Designing an antibody Fv against ribosomal silencing factor RsfS

The target is bacterial RsfS: MEPTQKAIYAAQAASDGKAENVVVLDVDDISNVTHYYVIFTGLSTTHLRALAKQLEDKMREGGDKPTRIDGTHSANWVVYDYGSVVIHGMLEETRKHYDLERLWGDAPRVDWENIA

The starting Fv, with its heavy chain (HC) and light chain (LC) each numbered sequentially: VH: QVQLQQSDAELVKPGASVKISCKASGYTFTNYLIHWVKQKPEQGLEWIGYISIQKGKAKYNEKFKGKATLTADKSSSTAYMQLNSLTSEDSAVYFCKMGNFGYWGQGTTLTVSS VL: DIVMTQSQKFMSTSLGNRVSVTCKASQNVKYFLAWFQQKPGQSPKTLIYSATSRDSGVPDRFTGSGSGTDFTLTINNVQSEDLAEYFCQQKNKVPRTFGGGTKLEIK

Computed backbone of the complex, before any changes:
Amino acid sequence: MEPTQKAIYAAQAASDGKAENVVVLDVDDISNVTHYYVIFTGLSTTHLRALAKQLEDKMREGGDKPTRIDGTHSANWVVYDYGSVVIHGMLEETRKHYDLERLWGDAPRVDWENIA
Amino acid sequence: QVQLQQSDAELVKPGASVKISCKASGYTFTNYLIHWVKQKPEQGLEWIGYISIQKGKAKYNEKFKGKATLTADKSSSTAYMQLNSLTSEDSAVYFCKMGNFGYWGQGTTLTVSS
Amino acid sequence: DIVMTQSQKFMSTSLGNRVSVTCKASQNVKYFLAWFQQKPGQSPKTLIYSATSRDSGVPDRFTGSGSGTDFTLTINNVQSEDLAEYFCQQKNKVPRTFGGGTKLEIK
Repeated sequence: MEPTQKAIYAAQAASDGKAENVVVLDVDDISNVTHYYVIFTGLSTTHLRALAKQLEDKMREGGDKPTRIDGTHSANWVVYDYGSVVIHGMLEETRKHYDLERLWGDAPRVDWENIA
Repeated sequence: QVQLQQSDAELVKPGASVKISCKASGYTFTNYLIHWVKQKPEQGLEWIGYISIQKGKAKYNEKFKGKATLTADKSSSTAYMQLNSLTSEDSAVYFCKMGNFGYWGQGTTLTVSS
Repeated sequence: DIVMTQSQKFMSTSLGNRVSVTCKASQNVKYFLAWFQQKPGQSPKTLIYSATSRDSGVPDRFTGSGSGTDFTLTINNVQSEDLAEYFCQQKNKVPRTFGGGTKLEIK
């Protein structure tokens, strides 16, 4: 799957699972690590687990497997590494504390909501 | 301590080009974007675009494509903005700024006299 | 382009008062809204990012609120050094766009 499509699929899966404040950041001009960040807020650790399954199913539907998934044990911050896309699922307090949007605030936002 | 030092004010004739410089110090130049912003006295602020120093790529507000060209020189830690085919509408103060942080250059006043 | 409207171009107040500067987006910008202060003869300075978060060194009498399309910068206990122009900027979509500014005068 192309990097942009991966990012959009991940955002759509998170939104379909009722994640809050889903954003896609194009970090290609800023990062040497990845092309896109997808960031979303889960309502509880159980919700983050459910989103993790939905996200993996959606990405597999597109033909992709994660290189790595971190944080599943703590469940307040989960990182999904798909190479060209890195996905951050967090509880609201964790998201505010680490403030990834400030660090990557220069990145253009990708419109993921109305893509067919 | 982060500092962005811009080149001096310019007075130019219509149709000419100008190149405004922005010299960075106090941080790793390649780690952050440099944004450029236009300010006219009566019309406020307009975002021109940014340059990724690390990647050597620029992104532009569509309104400024063809008008502005953003470049950088890593060896001198200096970003540049060239403005082409100048008209009186280009008379403004131009700022560079470091990424999403609150560090701005002092501004460069451009006057295009008829 | 997303149009950012600051309907109040000028505001006048007295020391110690509370003032609110408003900013309205033509489209939903979620929380990707910043506020800037520009004192006469100076470069702009970031006050608020992500709609409500104060930048480093900004006094807590500056408060950002709102989300989506309606945003407010509130200045409590106005001080003489608050004489400035205040701009909002959305960072949700390219091109990033600024409001027209609100000049705060202090009597």

All structures and binding outcomes here are computed predictions, not measurements.

1. The first mutant combines HC Leu33 to Phe, in CDR-H1, with LC Ser56 to Thr, in CDR-L2. The leucine rests against target Ile30 and Asp106, while the serine only grazes target Arg102. The model suggests that the pair leaves affinity lower than in the reference, meaning the best design so far, here the starting Fv. The mutant cannot be placed reliably on the target, and this result alone does not separate the mutations. Neither is kept.

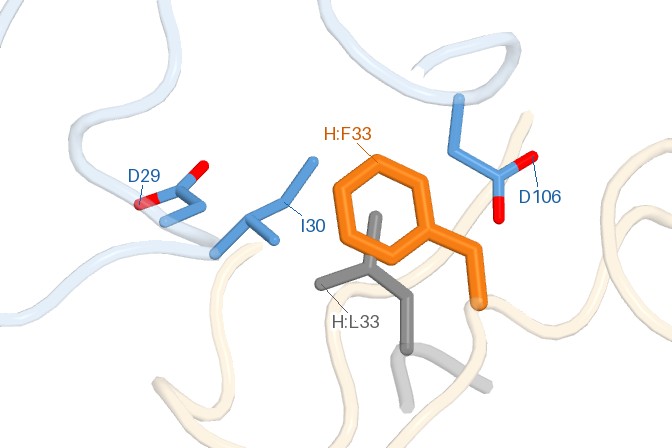
HC Leu33 to Phe beside target Asp29, Ile30 and Asp106, with the old side chain gray, the new one orange and target residues blue. The close-ups each come from a single predicted structure, whose polar contacts are dashed; the text counts only contacts that most of the models share.

2. LC Arg96 to Ser changes a CDR-L3 residue that forms a salt bridge with target Asp106 and hydrogen-bonds to the target backbone at Gly105 and Asp106. The predicted consequence is roughly preserved binding. Serine makes no lasting contact, and HC Lys57 also loses its salt bridge to target Asp28. The arginine may contribute less than its contacts imply, since burying a charge costs favorable interactions with water. The reference stays unchanged.

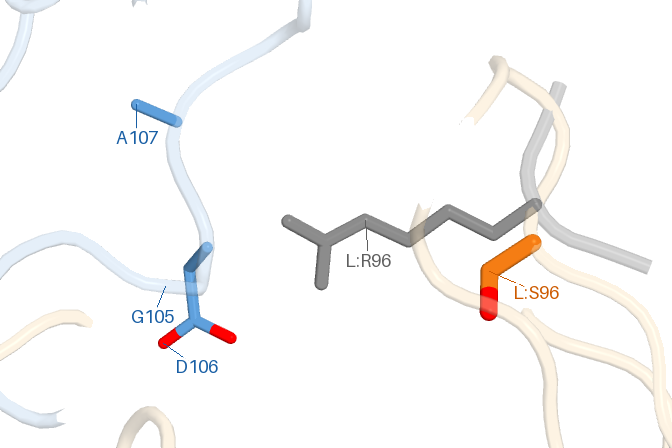
LC Arg96 to Ser with target Gly105, Asp106 and Ala107.

3. HC Leu33 to Phe now comes alone, replacing the side chain that lies against target Ile30 and Asp106. In the prediction, this mutant underperforms the reference, so the mutation is unfavorable even without LC Thr56. No dependable binding geometry emerges, but a plausible inference is that the larger, rigid ring fits poorly in the leucine's space. Leucine stays.

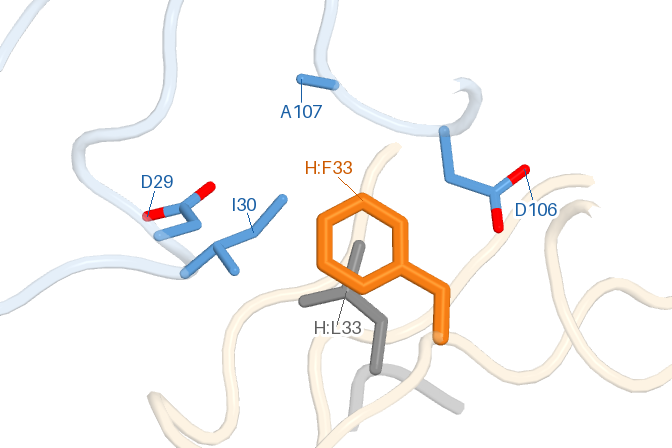
HC Leu33 to Phe with target Asp29, Ile30, Asp106 and Ala107.

4. HC Leu33 to Lys puts a flexible, charged side chain at the same site by target Ile30 and Asp106. Modelled affinity ends up far lower than before, and the mutation is dropped. The bound arrangement is again uncertain. Together with the phenylalanine result, this suggests that the site prefers a moderately sized aliphatic residue despite the acidic groups nearby.

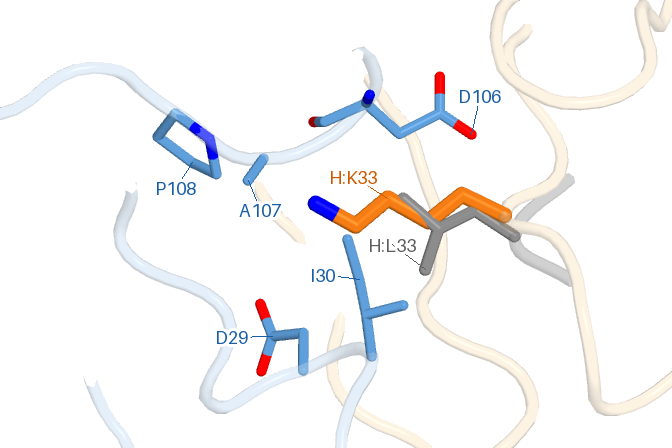
HC Leu33 to Lys, laid onto the earlier design's pose, with target Asp29, Ile30 and Asp106 through Pro108.

5. HC Asn100 to Leu alters CDR-H3. The asparagine hydrogen-bonds to the backbone of target Arg102 and sits against target Gly105 and Asp106, while its own backbone bonds to that aspartate. The computed consequence is greatly weakened binding, with no trustworthy structure of the complex. Leucine is similar in size but lacks the amide, so this stretch of target backbone probably needs a polar partner. Asparagine is retained.

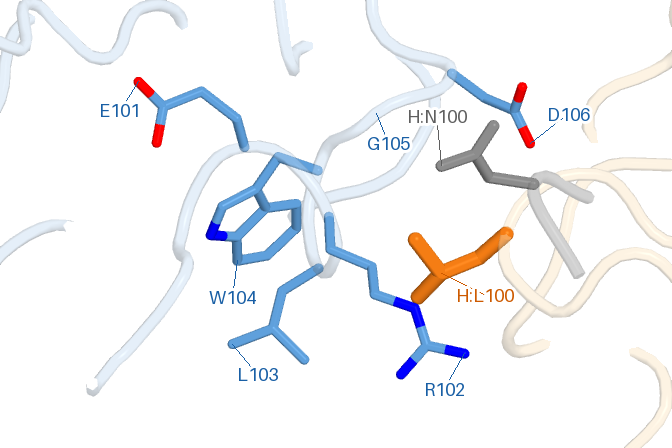
HC Asn100 to Leu with target Glu101 through Asp106.

6. HC Lys57 to Arg exchanges basic residues in CDR-H2, where the lysine forms salt bridges with target Asp28 and Asp29. The binder bearing arginine is predicted to outperform the reference. It keeps those bridges and adds a hydrogen bond to the backbone of target Asp28, although LC Arg96 loses its packing against target Asp106. The broad guanidinium group likely engages this acidic loop more fully than an amine can. This mutant becomes the reference.

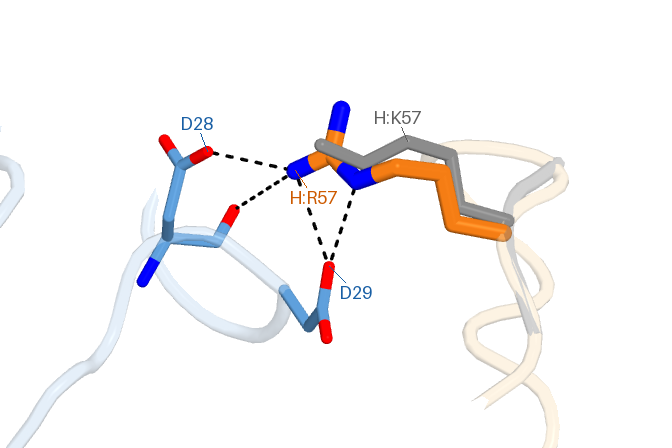
HC Lys57 to Arg with target Asp28 and Asp29.

7. LC Asp55 to Tyr replaces the CDR-L2 carboxylate that pairs with target Arg102. The model suggests that this leaves affinity lower than before. Tyrosine finds no stable partner on the target, while HC Asn100 gains a hydrogen bond to the backbone of target Asp106. Losing the salt bridge apparently outweighs that gain, and the aspartate stays.

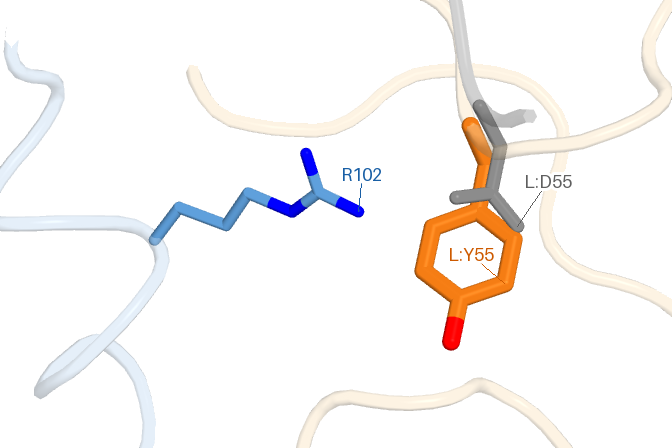
LC Asp55 to Tyr with target Arg102.

8. HC Gln54 to Leu changes a CDR-H2 residue that hydrogen-bonds to target Asn32. The predicted consequence is strengthened binding. Leucine lies along target Ile30, Ser31 and Asn32, and neighboring HC Lys55 gains a salt bridge to target Asp28. Nonpolar packing here seems to be worth more than a hydrogen bond for which water can compete, and the new charge pair may help. HC Leu54 joins HC Arg57 in the reference.

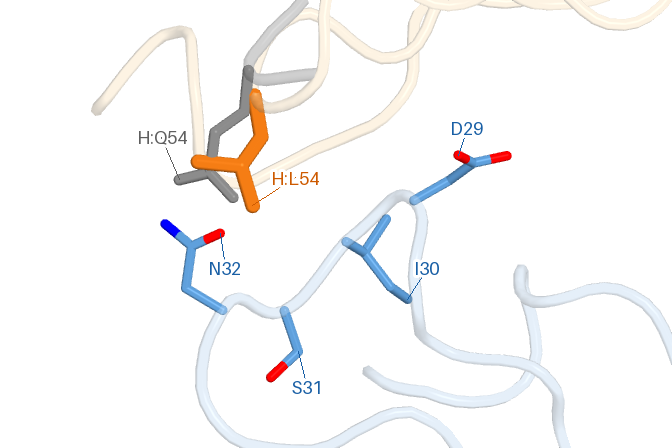
HC Gln54 to Leu with target Asp29, Ile30, Ser31 and Asn32.

9. This mutant pairs HC Phe101 to Trp, in CDR-H3, with LC Phe32 to Gln, in CDR-L1. The HC ring contacts target Arg102, and the LC ring contacts target Val23 and Arg109. The mutant is computed to underperform the reference. Tryptophan still meets target Arg102, while glutamine touches and hydrogen-bonds to target Arg109 but leaves Val23. LC Tyr31 gives up its hydrogen bonds to target Arg95 and Glu101 and packs against Asn21 instead of Glu101. These contacts do not settle which mutation is responsible, and neither is carried forward.

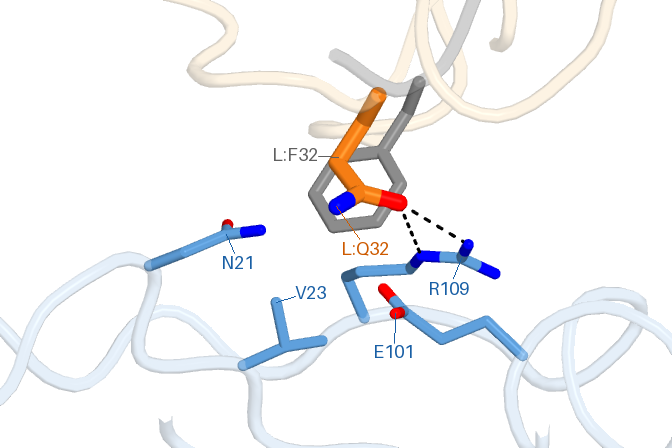
LC Phe32 to Gln with target Asn21, Val23, Glu101 and Arg109.

10. LC Tyr49 to Gly, in the framework, comes with LC Ser50 to Pro, in CDR-L2. The tyrosine hydrogen-bonds to target Asp99 and leans on both it and Arg102, whereas the serine just brushes target Glu101. The model puts affinity lower than before. The glycine backbone now bonds to target Arg102 and proline sits against that residue, but the Asp99 contact is gone. HC Phe101 also loses its packing with target Arg102, and LC Tyr31 trades packing against target Glu101 for Asn21. Removal of the aromatic ring is a likely cost, though proline may share the blame. Both mutations are discarded.

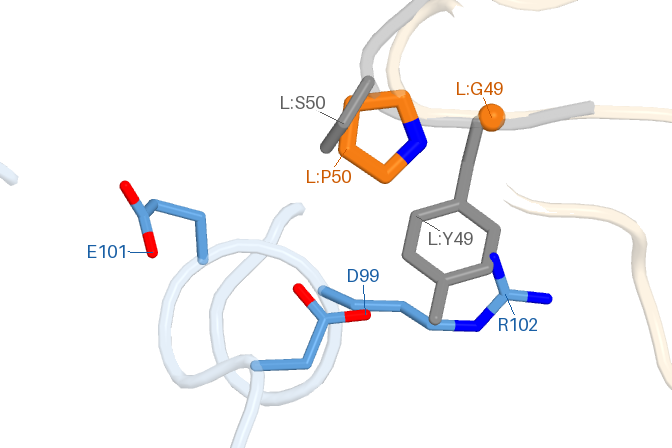
LC Tyr49 to Gly and LC Ser50 to Pro with target Asp99, Glu101 and Arg102.

11. HC Ser52 to Thr adds a methyl group to a CDR-H2 residue that touches target Asp29 and hydrogen-bonds to its backbone. The expected consequence is much weaker binding. Threonine keeps these contacts and also reaches target Ile30, and HC Arg57, HC Asn100 and LC Tyr31 gain contacts too. However, HC Leu33 and HC Tyr50 no longer pack against target Asp29, and the tyrosine's hydrogen bond to it disappears. The added branch probably disturbs a close fit around that aspartate, so contacts gained locally can mislead. Serine remains.

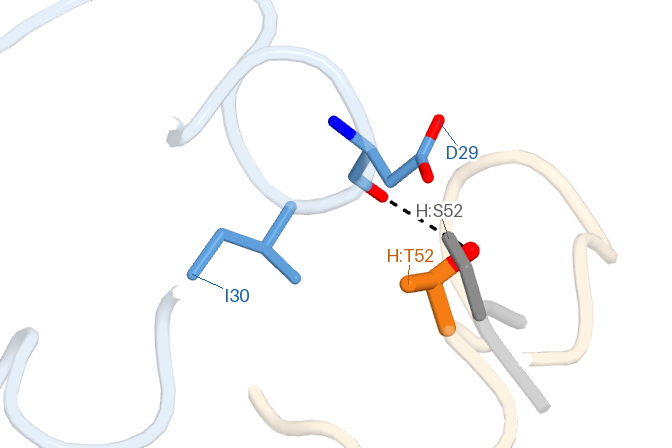
HC Ser52 to Thr with target Asp29 and Ile30.

12. HC Tyr50 to Phe is combined with LC Asp55 to Lys. The CDR-H2 tyrosine hydrogen-bonds to target Asp29 and lies against it and Pro108, while the LC aspartate pairs with target Arg102. The binder bearing both mutations is predicted to fall far short of the reference, and its placement on the target is unresolved. One mutation removes a hydrogen-bonding hydroxyl and the other sets a positive charge near an arginine. Either or both could account for the loss, and neither is kept.

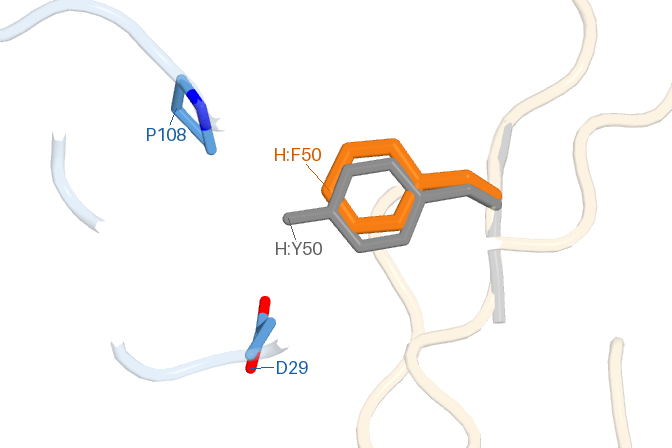
HC Tyr50 to Phe, laid onto the earlier design's pose, with target Asp29 and Pro108.

13. HC Tyr50 to His accompanies HC Arg57 to Lys. The tyrosine engages target Asp29 and Pro108, and the arginine bridges to target Asp28 and Asp29. The model suggests that the pair leaves affinity far lower than before. Histidine scarcely reaches target Asp29, lysine pairs with that aspartate alone, and HC Leu33 loses its packing there. Reversing an earlier gain presumably explains some of the drop, and the shorter ring may add to it by loosening the hold on target Asp29. The reference stands.

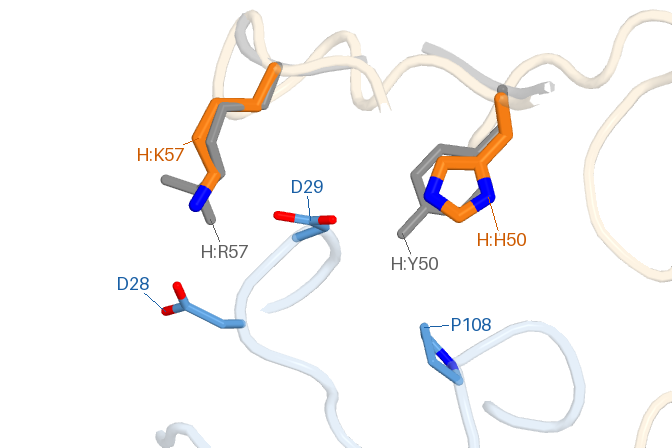
HC Arg57 to Lys and HC Tyr50 to His with target Asp28, Asp29 and Pro108.

14. HC Lys55 to Arg changes a CDR-H2 residue that forms a salt bridge with target Asp28, rests on Asp28 and Asp29, and hydrogen-bonds to the target backbone at Asp28 and Ser31. The computed consequence is essentially preserved binding. Arginine reproduces all these interactions, and HC Phe101 picks up a contact with target Leu103. Lysine apparently already supplies what this position needs, and it stays in the reference.

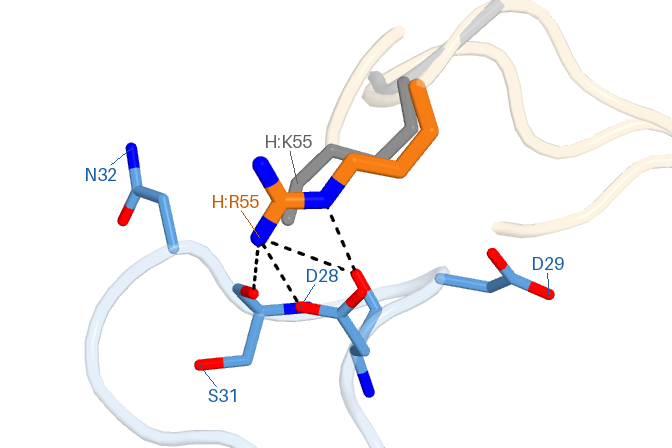
HC Lys55 to Arg with target Asp28, Asp29, Ser31 and Asn32.

15. LC Phe32 to Ala is paired with LC Arg96 to Tyr. The phenylalanine contacts target Val23 and Arg109, and the arginine holds target Asp106 through a salt bridge and a hydrogen bond to its backbone. This mutant is predicted to outperform the reference, and replaces it. Tyrosine keeps the hydrogen bond and packs against target Asp106, while alanine hardly reaches target Arg109. The LC Lys91 backbone gains a bond to target Arg109, and HC Asn100 settles against target Gly105. LC Tyr31 switches partners as in mutant 9, so that switch alone does not decide the outcome. Aromatic packing and extra room near target Arg109 may both help, but neither mutation is tested alone.

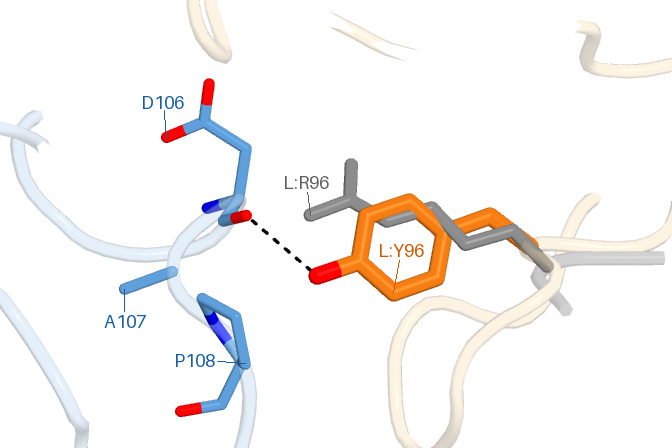
LC Arg96 to Tyr with target Asp106, Ala107 and Pro108.

The best design overall is mutant 15, which carries HC Gln54 to Leu, HC Lys57 to Arg, LC Phe32 to Ala and LC Arg96 to Tyr. It is predicted to bind far better than the starting Fv, with a confidently modelled interface.

Its sequence is: VH: QVQLQQSDAELVKPGASVKISCKASGYTFTNYLIHWVKQKPEQGLEWIGYISILKGRAKYNEKFKGKATLTADKSSSTAYMQLNSLTSEDSAVYFCKMGNFGYWGQGTTLTVSS VL: DIVMTQSQKFMSTSLGNRVSVTCKASQNVKYALAWFQQKPGQSPKTLIYSATSRDSGVPDRFTGSGSGTDFTLTINNVQSEDLAEYFCQQKNKVPYTFGGGTKLEIK

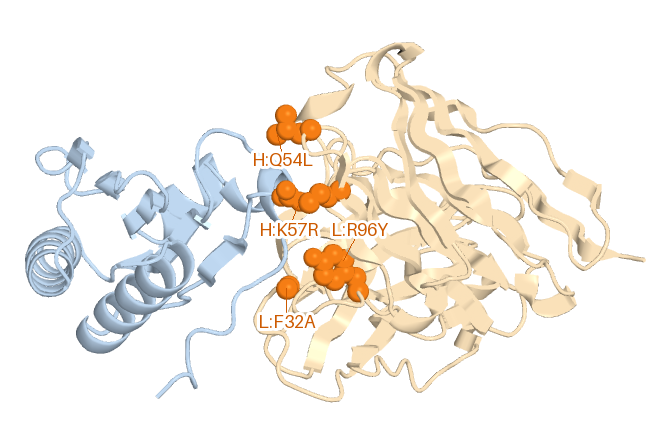
The whole final complex, with the target pale blue, the binder pale orange and side chains that differ from the start as orange spheres.

The predictions favor a binder that grips two regions of RsfS. At the acidic target loop from Asp28 to Asn32, they favor arginine at HC 57, either lysine or arginine at HC 55, and leucines at HC 33 and HC 54 for nonpolar packing. Target Asp29 is best served by the small HC Ser52 and probably by the ring and hydroxyl of HC Tyr50, although that tyrosine is changed only in double mutants.

Along target Asp99 to Arg109, the predictions favor the polar HC Asn100 and the acidic LC Asp55, though the latter's salt bridge is not evident in the final model. Paired mutations give more tentative support to the aromatic LC Tyr49, and to LC Tyr96 combined with the small LC Ala32. The changes to avoid, on these predictions, are a bulky ring or positive charge at HC 33, branching at HC 52, a nonpolar side chain at HC 100, and loss of the acid at LC 55.